Target: a transglutaminase-like domain-containing protein from Gammaproteobacteria.

Target sequence: MLKHQVALGNNKAKTEINPGFSSWHDELSIILSALDDLPLECHGISCSISFILRKAGIKHRCVVGYVTDTLSGNCATPHVWIELNDGWIIDYRLRMWFGDEDEVPHGVFHPSSEPTLYYKRTSKDLDTFETSDFLDFETELKLSHVKVSDDFVLENPNITCNSINNN

Starting nanobody (numbered sequentially, not by an antibody scheme): QVQLVESGGGLVQAGGSLRLSCTASGRSIDSYNVAWFRQAPGKEREFLATVMSYYGIAYYMDSVKGRFTISRDKGKNTVYLQMDSLKPEDTAVYYCTAQSYRDRGKQYWGQGTQVTVSS

Predicted starting complex, target first:
Amino acid sequence: MLKHQVALGNNKAKTEINPGFSSWHDELSIILSALDDLPLECHGISCSISFILRKAGIKHRCVVGYVTDTLSGNCATPHVWIELNDGWIIDYRLRMWFGDEDEVPHGVFHPSSEPTLYYKRTSKDLDTFETSDFLDFETELKLSHVKVSDDFVLENPNITCNSINNN
Amino acid sequence: QVQLVESGGGLVQAGGSLRLSCTASGRSIDSYNVAWFRQAPGKEREFLATVMSYYGIAYYMDSVKGRFTISRDKGKNTVYLQMDSLKPEDTAVYYCTAQSYRDRGKQYWGQGTQVTVSS
Repeated sequence: MLKHQVALGNNKAKTEINPGFSSWHDELSIILSALDDLPLECHGISCSISFILRKAGIKHRCVVGYVTDTLSGNCATPHVWIELNDGWIIDYRLRMWFGDEDEVPHGVFHPSSEPTLYYKRTSKDLDTFETSDFLDFETELKLSHVKVSDDFVLENPNITCNSINNN
Repeated sequence: QVQLVESGGGLVQAGGSLRLSCTASGRSIDSYNVAWFRQAPGKEREFLATVMSYYGIAYYMDSVKGRFTISRDKGKNTVYLQMDSLKPEDTAVYYCTAQSYRDRGKQYWGQGTQVTVSS
């Protein structure tokens, strides 16, 4: 079971190398990478990803805030990213601010794998309904070709539940 | 390329108000996402609020939401931070910043303005 896989984290296989490893999130990152070449900054790509996630029934927040790297001192303000209900971050545009370097995360990752990065959100999420008026037609067309299957979503039960109310 | 100068700081009693200004020169402030930070002695620099250049929508951290308001005056190339219901905990040096994709994410900072709130 998935929890048993995590409990074997010191196995010399995958889990000993990266405490934030998850095959589900790696696959999500591959699916969403189809959007990476859109000519959109952090706001636009986050709205686009949010559209895909909403269509798939994946609970998330599209957030505005700032990001700092305590090692380099780099800072992005404002920045827009996605937080999944299971605590994972989606961010394909941090490299626009911090540089196109392998050390700068790109895609779907857990904050614990990036201990020098500090994501701080504001009190209000990005209203994706209000901002949908800014997605152009060509972006909407490209989004229609990105599919997230129901079977894939069901493999992560934490993502379809409202984690705020699941005590 | 853009130079930022903050002004409007000073001494104010708790419960009072101040309006800070961040005036840009060299380029139009409208081309930038603008943010306000503060730093009290011995504390980490704290992000307070931002206004995004493309949408004009302001976002606030919980610590200042409802008390602080960010706004722009396009004609004066200036961004304001209106601070109401000030508390001694708001005592800090306040900085404005500007950042744009056009400058490859380079962040410009003003020199700061001191705000002191007496109890």

All structures and binding effects here are computed, and only experiments could confirm them.

## Step 1: Gly105

What does phenylalanine in place of Gly105 do in the nanobody's CDR3?

Result: The substitution is predicted to be tolerated, with no clear gain. Glycine only grazes the target's Trp97, whereas phenylalanine rests against it. The added aromatic contact brings no evident benefit, so Gly105 stays.

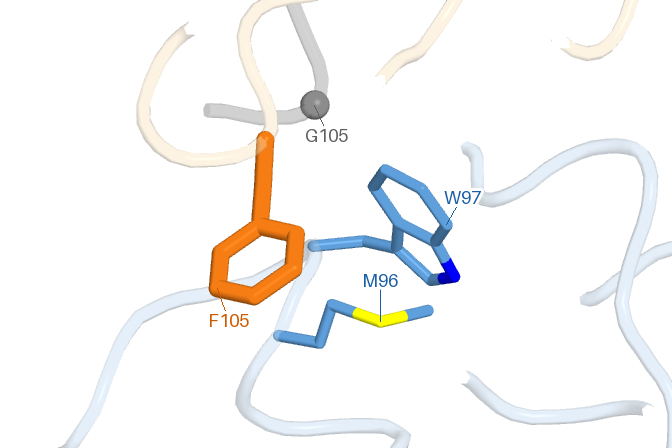
Phenylalanine (orange) in place of Gly105 (gray), with the target's Met96 and Trp97 (blue). In every panel, a dashed line is a polar contact in that particular model; the description keeps to bonds found in a majority of the models.

## Step 2: Thr50

How does serine in place of Thr50, in CDR2, fare?

Result: Predicted affinity is far lower. Threonine sits against the target's Pro78, and the serine variant has no reliable binding pose. Serine keeps the hydroxyl but lacks the methyl group, suggesting that this small nonpolar surface matters. Thr50 stays.

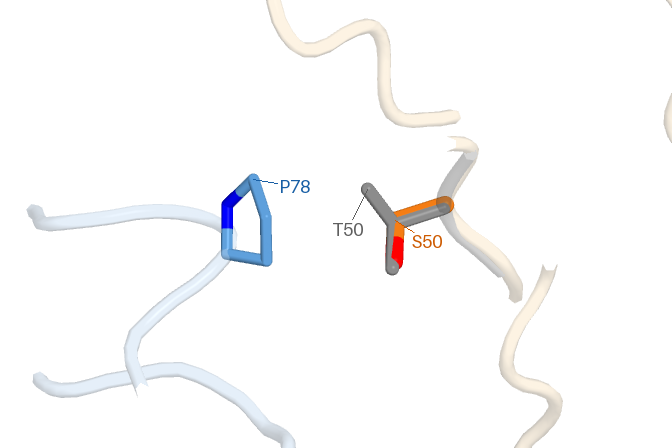
Serine in place of Thr50, overlaid on the earlier pose, with target Pro78.

## Step 3: Ile57

What follows from glutamate in place of Ile57, in CDR2?

Result: The modelled interface improves. Isoleucine hardly reaches the target's Lys124, while glutamate forms a salt bridge with it. An acidic side chain probably suits this positively charged neighbour better than a hydrophobic one. Glu57 enters the working design.

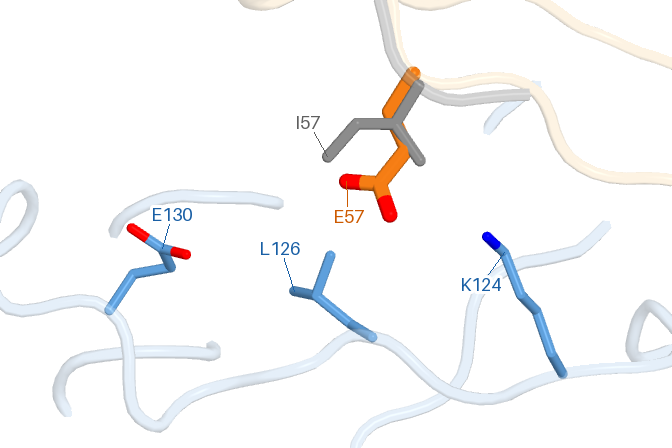
Glutamate in place of Ile57, with target Lys124, Leu126 and Glu130.

## Step 4: Thr50 and Ser100

What happens with tryptophan in place of both Thr50 in CDR2 and Ser100 in CDR3?

Result: The predicted effect is strongly negative. Trp50 extends beyond threonine's partner, target Pro78, to His43 and Val80. Trp100 makes no lasting contact, where serine brushed target Trp97. The nanobody shifts: its Phe37 and Phe47 now meet Pro78, but its Asn33 leaves that proline, and Phe47 loses target Tyr66 and Thr122. The added bulk may force a poorer fit, though neither substitution can be blamed alone. Both are dropped.

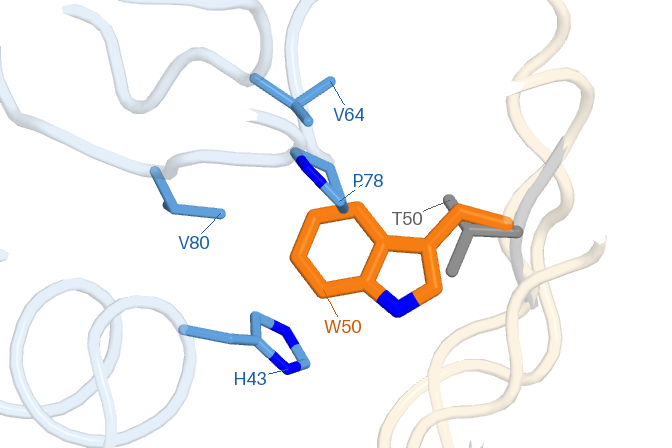
Tryptophan in place of Thr50, with the earlier binder overlaid on the new pose, beside target His43, Val64, Pro78 and Val80.

## Step 5: Tyr59

What is the effect of lysine in place of Tyr59, in CDR2?

Result: It is predicted to be severely damaging. Tyrosine lies against the target's Val64, Thr122 and Lys124, while the lysine variant cannot be placed with confidence. Losing the ring and bringing a positive charge near Lys124 are both plausible causes. Tyr59 remains.

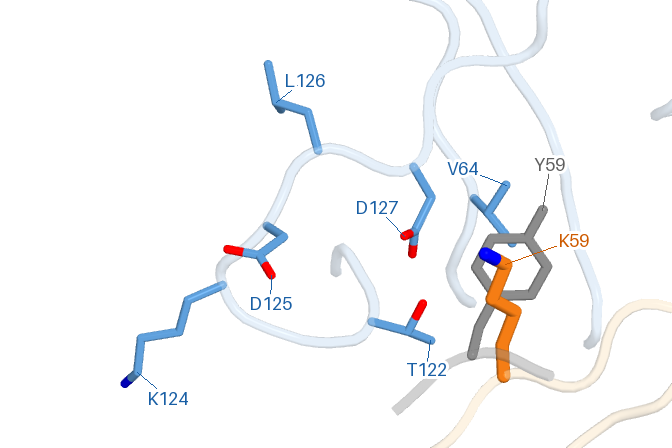
Lysine in place of Tyr59, with target Val64, Thr122, Lys124 and Leu126.

## Step 6: Glu57

How does aspartate in place of Glu57 compare in CDR2?

Result: Predicted affinity is about the same. The shorter side chain loses the salt bridge to target Lys124 and has no persistent contact. That bridge alone therefore seems not to explain step 3; a nearby negative charge, or simply removing isoleucine, may suffice. The working design keeps Glu57.

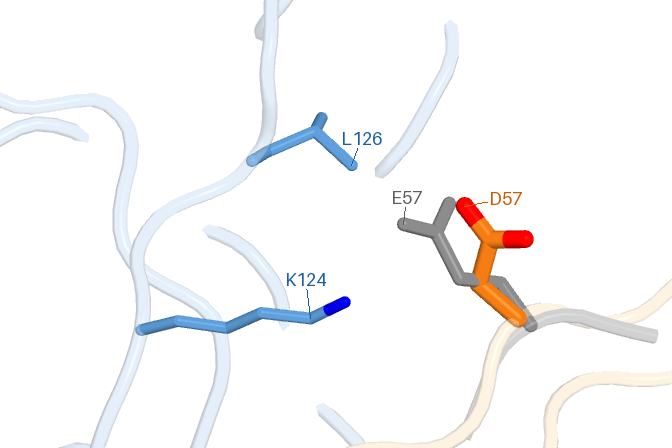
Aspartate in place of Glu57, with target Lys124 and Leu126.

## Step 7: Tyr59 and Gln99

What comes of phenylalanine in place of Tyr59 in CDR2, together with asparagine in place of Gln99 in CDR3?

Result: The pair is predicted to be advantageous. Phe59 keeps tyrosine's contacts and adds target Leu126. Gln99 hydrogen-bonds to the target backbone at Cys75 and Thr77; Asn99 does so at Thr77 and Pro78, still touching Trp97.

Elsewhere, the binder's Arg104 meets target Met96, its Gly105 forms a backbone-to-backbone hydrogen bond with Met96, and its Gln107 bonds to the Thr77 backbone, while its Lys65 leaves target Ser123. The shorter amide may let CDR3 settle closer, but the credit cannot be divided. Both substitutions are carried forward.

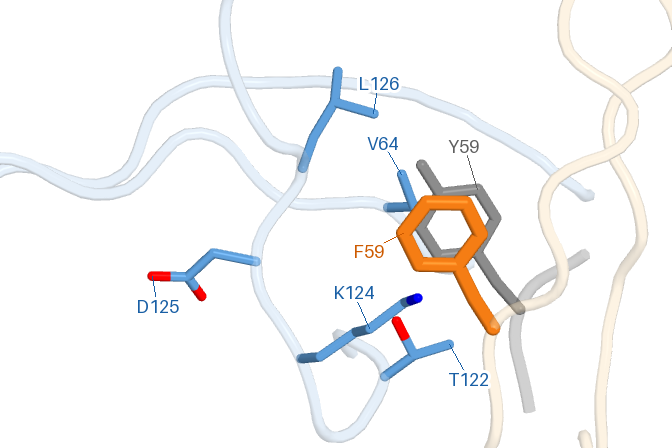
Phenylalanine in place of Tyr59, with target Val64, Thr122, Lys124 and Leu126.

## Step 8: Gly105

What does methionine in place of Gly105 do in CDR3?

Result: The modelled interface deteriorates. Methionine touches target Met96 and Trp97, but glycine's backbone bond to Met96 disappears. So do the binder's Arg104 contact and the bonds from its Asn99 to target Pro78 and its Gln107 to the Thr77 backbone. Phenylalanine was tolerated here before these contacts formed, so the loop's newer arrangement may be what favors glycine. Gly105 stays.

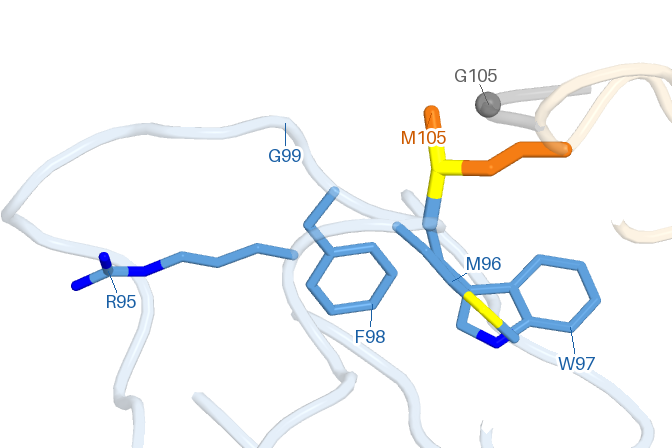
Methionine in place of Gly105, with target Arg95, Met96, Trp97 and Phe98.

## Step 9: Tyr55 and Asn99

How does the design respond to phenylalanine in place of Tyr55 in CDR2, plus tyrosine in place of Asn99 in CDR3?

Result: Predicted affinity is much lower. Beforehand, Tyr55 leans on target His43 and Asn99 bonds to the target backbone; afterwards, no dependable pose emerges. A large ring may not fit asparagine's space, but the substitutions are not separated here. Neither is kept.

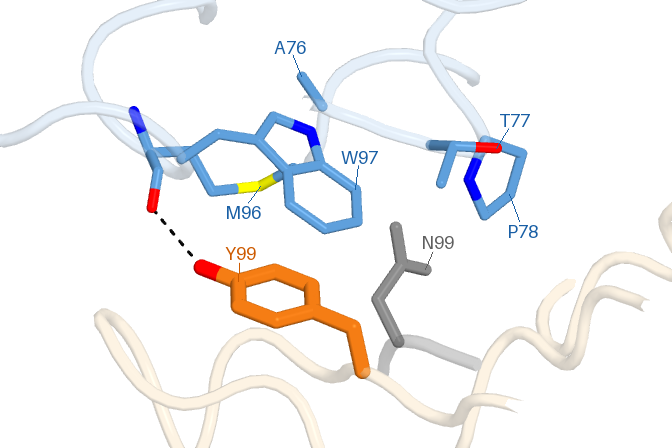
Tyrosine in place of Asn99, with target Thr77, Pro78 and Trp97.

## Step 10: Thr50

What about asparagine in place of Thr50, in CDR2?

Result: This is predicted to be highly damaging. Threonine's packing against target Pro78 gives way to an uncertain pose. Taken with serine, this suggests that the site prefers a compact, branched side chain with some nonpolar surface. Thr50 is retained.

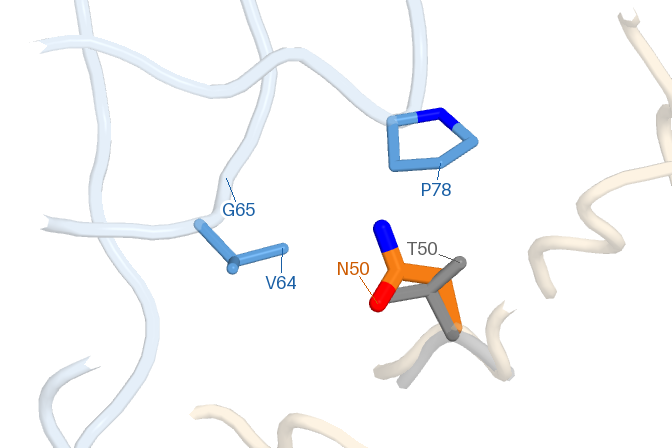
Asparagine in place of Thr50, overlaid on the earlier pose, with target Val64, Gly65 and Pro78.

## Step 11: Phe59

How does asparagine in place of Phe59 fare in CDR2?

Result: The modelled interface deteriorates sharply. Asparagine still touches target Val64 and Thr122 but loses Lys124 and Leu126. A new hydrogen bond from binder Asp62 to target Ser123 does not compensate. A small polar group probably cannot cover this patch as a ring does, and Phe59 stays.

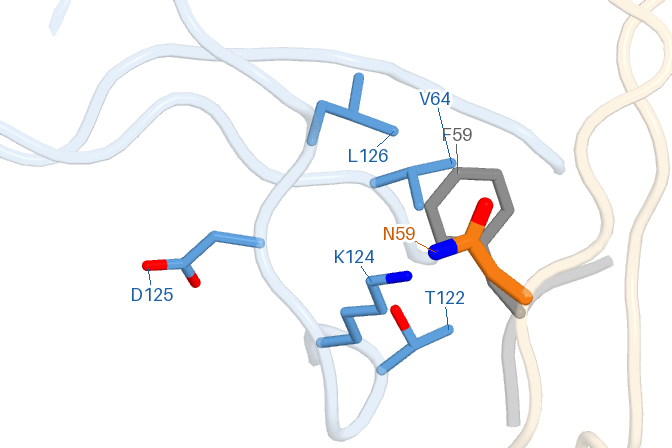
Asparagine in place of Phe59, with target Val64, Thr122, Lys124 and Leu126.

## Step 12: Tyr101

What follows from arginine in place of Tyr101, in CDR3?

Result: The predicted effect is negative. Tyrosine nestles against target Glu41, Met96 and Trp97. Arginine keeps Glu41 and hydrogen-bonds to the backbone of target Pro39, but gives up Met96 and Trp97. That hydrophobic packing appears to be worth more than the new bond. Tyr101 remains.

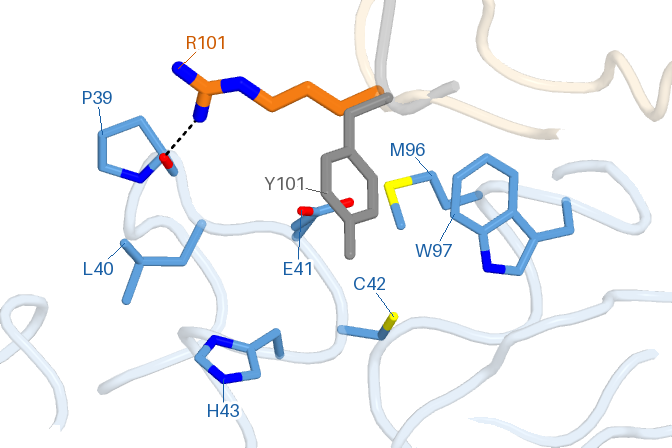
Arginine in place of Tyr101, with target Pro39, Glu41, Met96 and Trp97.

## Step 13: Tyr101

And what does phenylalanine in place of Tyr101 do?

Result: Predicted affinity is essentially unchanged. Phenylalanine keeps target Glu41 and Trp97, trading Met96 for Cys42 and His43. The ring therefore seems to matter more than the hydroxyl. The working design keeps Tyr101.

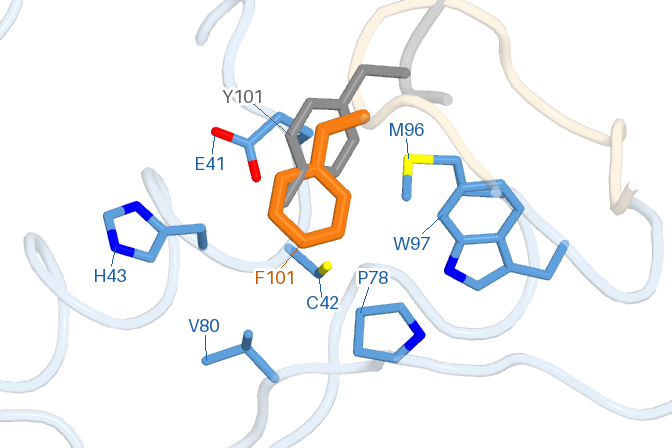
Phenylalanine in place of Tyr101, with target Glu41, Cys42, His43, Met96 and Trp97.

## Step 14: Thr97

What is the effect of asparagine in place of the binder's Thr97, in CDR3?

Result: Predicted affinity is lower. Both side chains only skim target Thr77, so direct contacts do not explain it. The effect may be indirect, through loop shape: binder Asn99 loses its bond to target Pro78, and binder Arg104 and Gly105 lose their hold on target Met96, although binder Lys65 regains target Ser123. Thr97 stays.

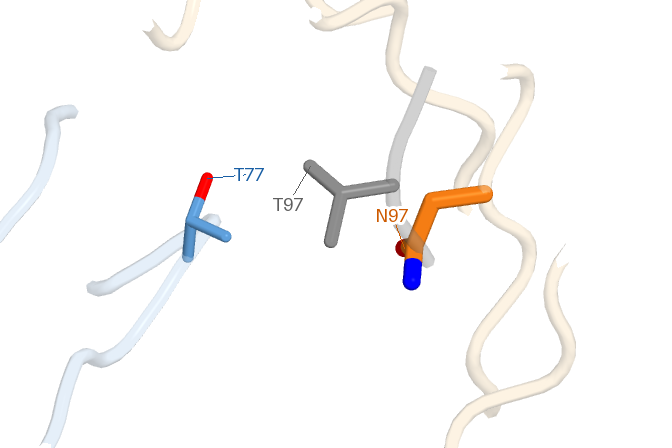
Asparagine in place of the binder's Thr97, with target Thr77.

## Step 15: Tyr55

What happens with arginine in place of Tyr55, in CDR2?

Result: The predicted effect is positive. Tyrosine rests on target His43, whereas the long, positively charged arginine forms a salt bridge with target Asp133. The binder's Tyr54 takes over at His43, and the backbone of its Ala58 hydrogen-bonds to target Lys124. The gain plausibly comes from adding polar contacts while His43 stays covered. Arg55 joins the working design.

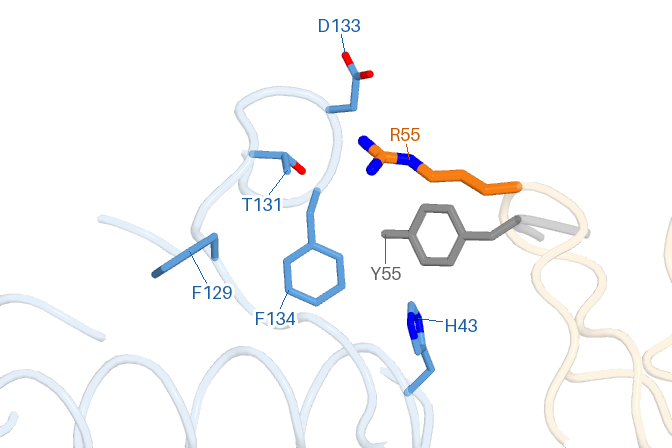
Arginine in place of Tyr55, with target His43, Asp133 and Phe134.

## Step 16: Phe59

How does the design respond to proline in place of Phe59, in CDR2?

Result: The modelled interface deteriorates greatly. Proline keeps target Val64 and Leu126 but loses Thr122 and Lys124, and the binder's Glu57 and Ala58 also let go of Lys124. New packing by binder Met52, Tyr54 and Glu57 does not make up for this. Proline removes the aromatic surface and may distort the backbone as well. Phe59 is retained.

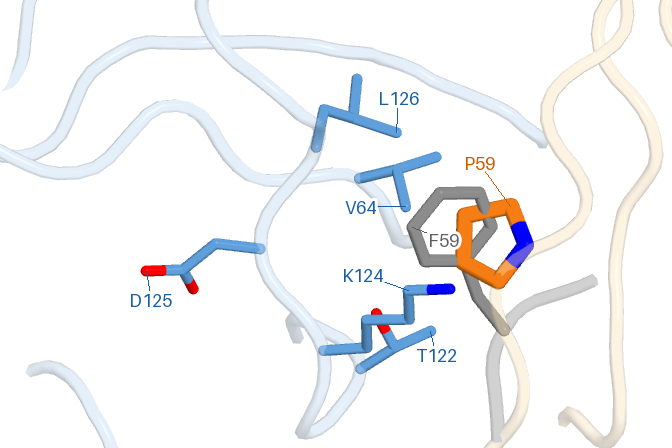
Proline in place of Phe59, with target Val64, Thr122, Lys124 and Leu126.

## Step 17: Asn99

What comes of arginine in place of Asn99, in CDR3?

Result: Predicted affinity is far lower. Arginine still touches target Trp97 but lacks asparagine's bonds to the backbone of Thr77 and Pro78. The binder's Phe37, Ala58 and Tyr101 also lose contacts with target Tyr66, Lys124 and Cys42, respectively. The site seems to suit a neutral amide better than a long, charged side chain. Asn99 stays.

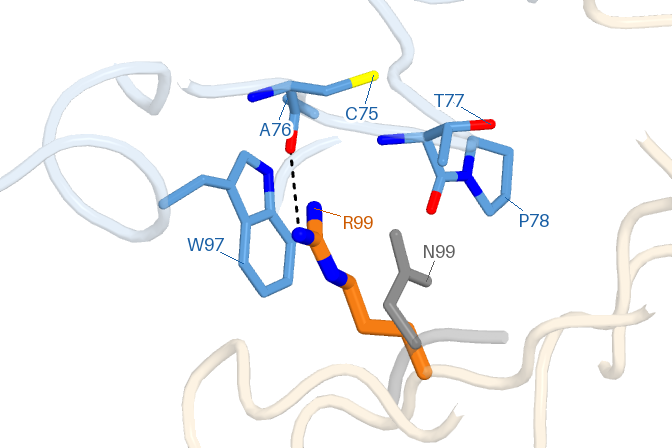
Arginine in place of Asn99, with target Thr77, Pro78 and Trp97.

## The resulting design

The best design overall has arginine in place of Tyr55, glutamate in place of Ile57, phenylalanine in place of Tyr59 and asparagine in place of Gln99. Its predicted affinity is far higher than that of the starting nanobody, and its interface is modelled with confidence.

Final sequence: QVQLVESGGGLVQAGGSLRLSCTASGRSIDSYNVAWFRQAPGKEREFLATVMSYRGEAFYMDSVKGRFTISRDKGKNTVYLQMDSLKPEDTAVYYCTANSYRDRGKQYWGQGTQVTVSS

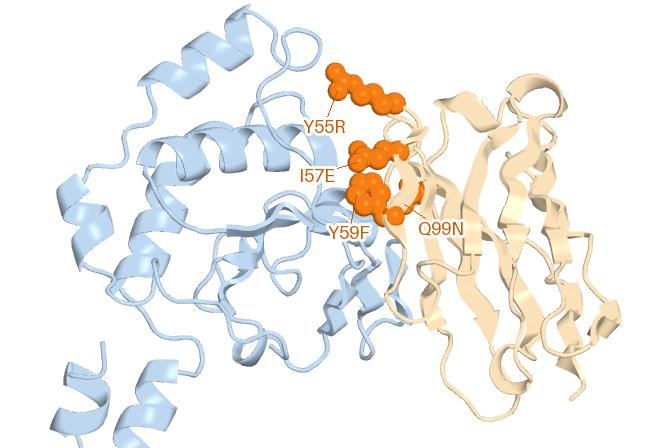
The final complex, with the target pale blue, the binder pale orange and the side chains that differ from the start as orange spheres.

## What this target wants from a binder

In CDR2, the predictions favor threonine at position 50 against target Pro78, and an aromatic ring at 59 across target Val64, Thr122, Lys124 and Leu126. They also favor complementary charges: arginine at 55 facing target Asp133, and either acidic residue at 57 near Lys124.

In CDR3, they favor an amide at 99 that can bond to the target backbone around Thr77, with asparagine doing best when paired with Phe59. They also favor tyrosine or phenylalanine at 101 beside target Trp97, and keeping the binder's Thr97 and Gly105, which appear to support the loop's fit against target Met96. Framework residues Phe37, Phe47, Tyr60 and Met61 also carry the modelled interface, though no step varies them.

The predictions argue against serine or asparagine at 50, lysine, asparagine or proline at 59, and arginine at 99 or 101. Large rings at 50, 99 or 100 also look risky, although they appear only in paired substitutions. Added contacts tend to bring no predicted gain when they cost the aromatic packing or backbone hydrogen bonds already in place.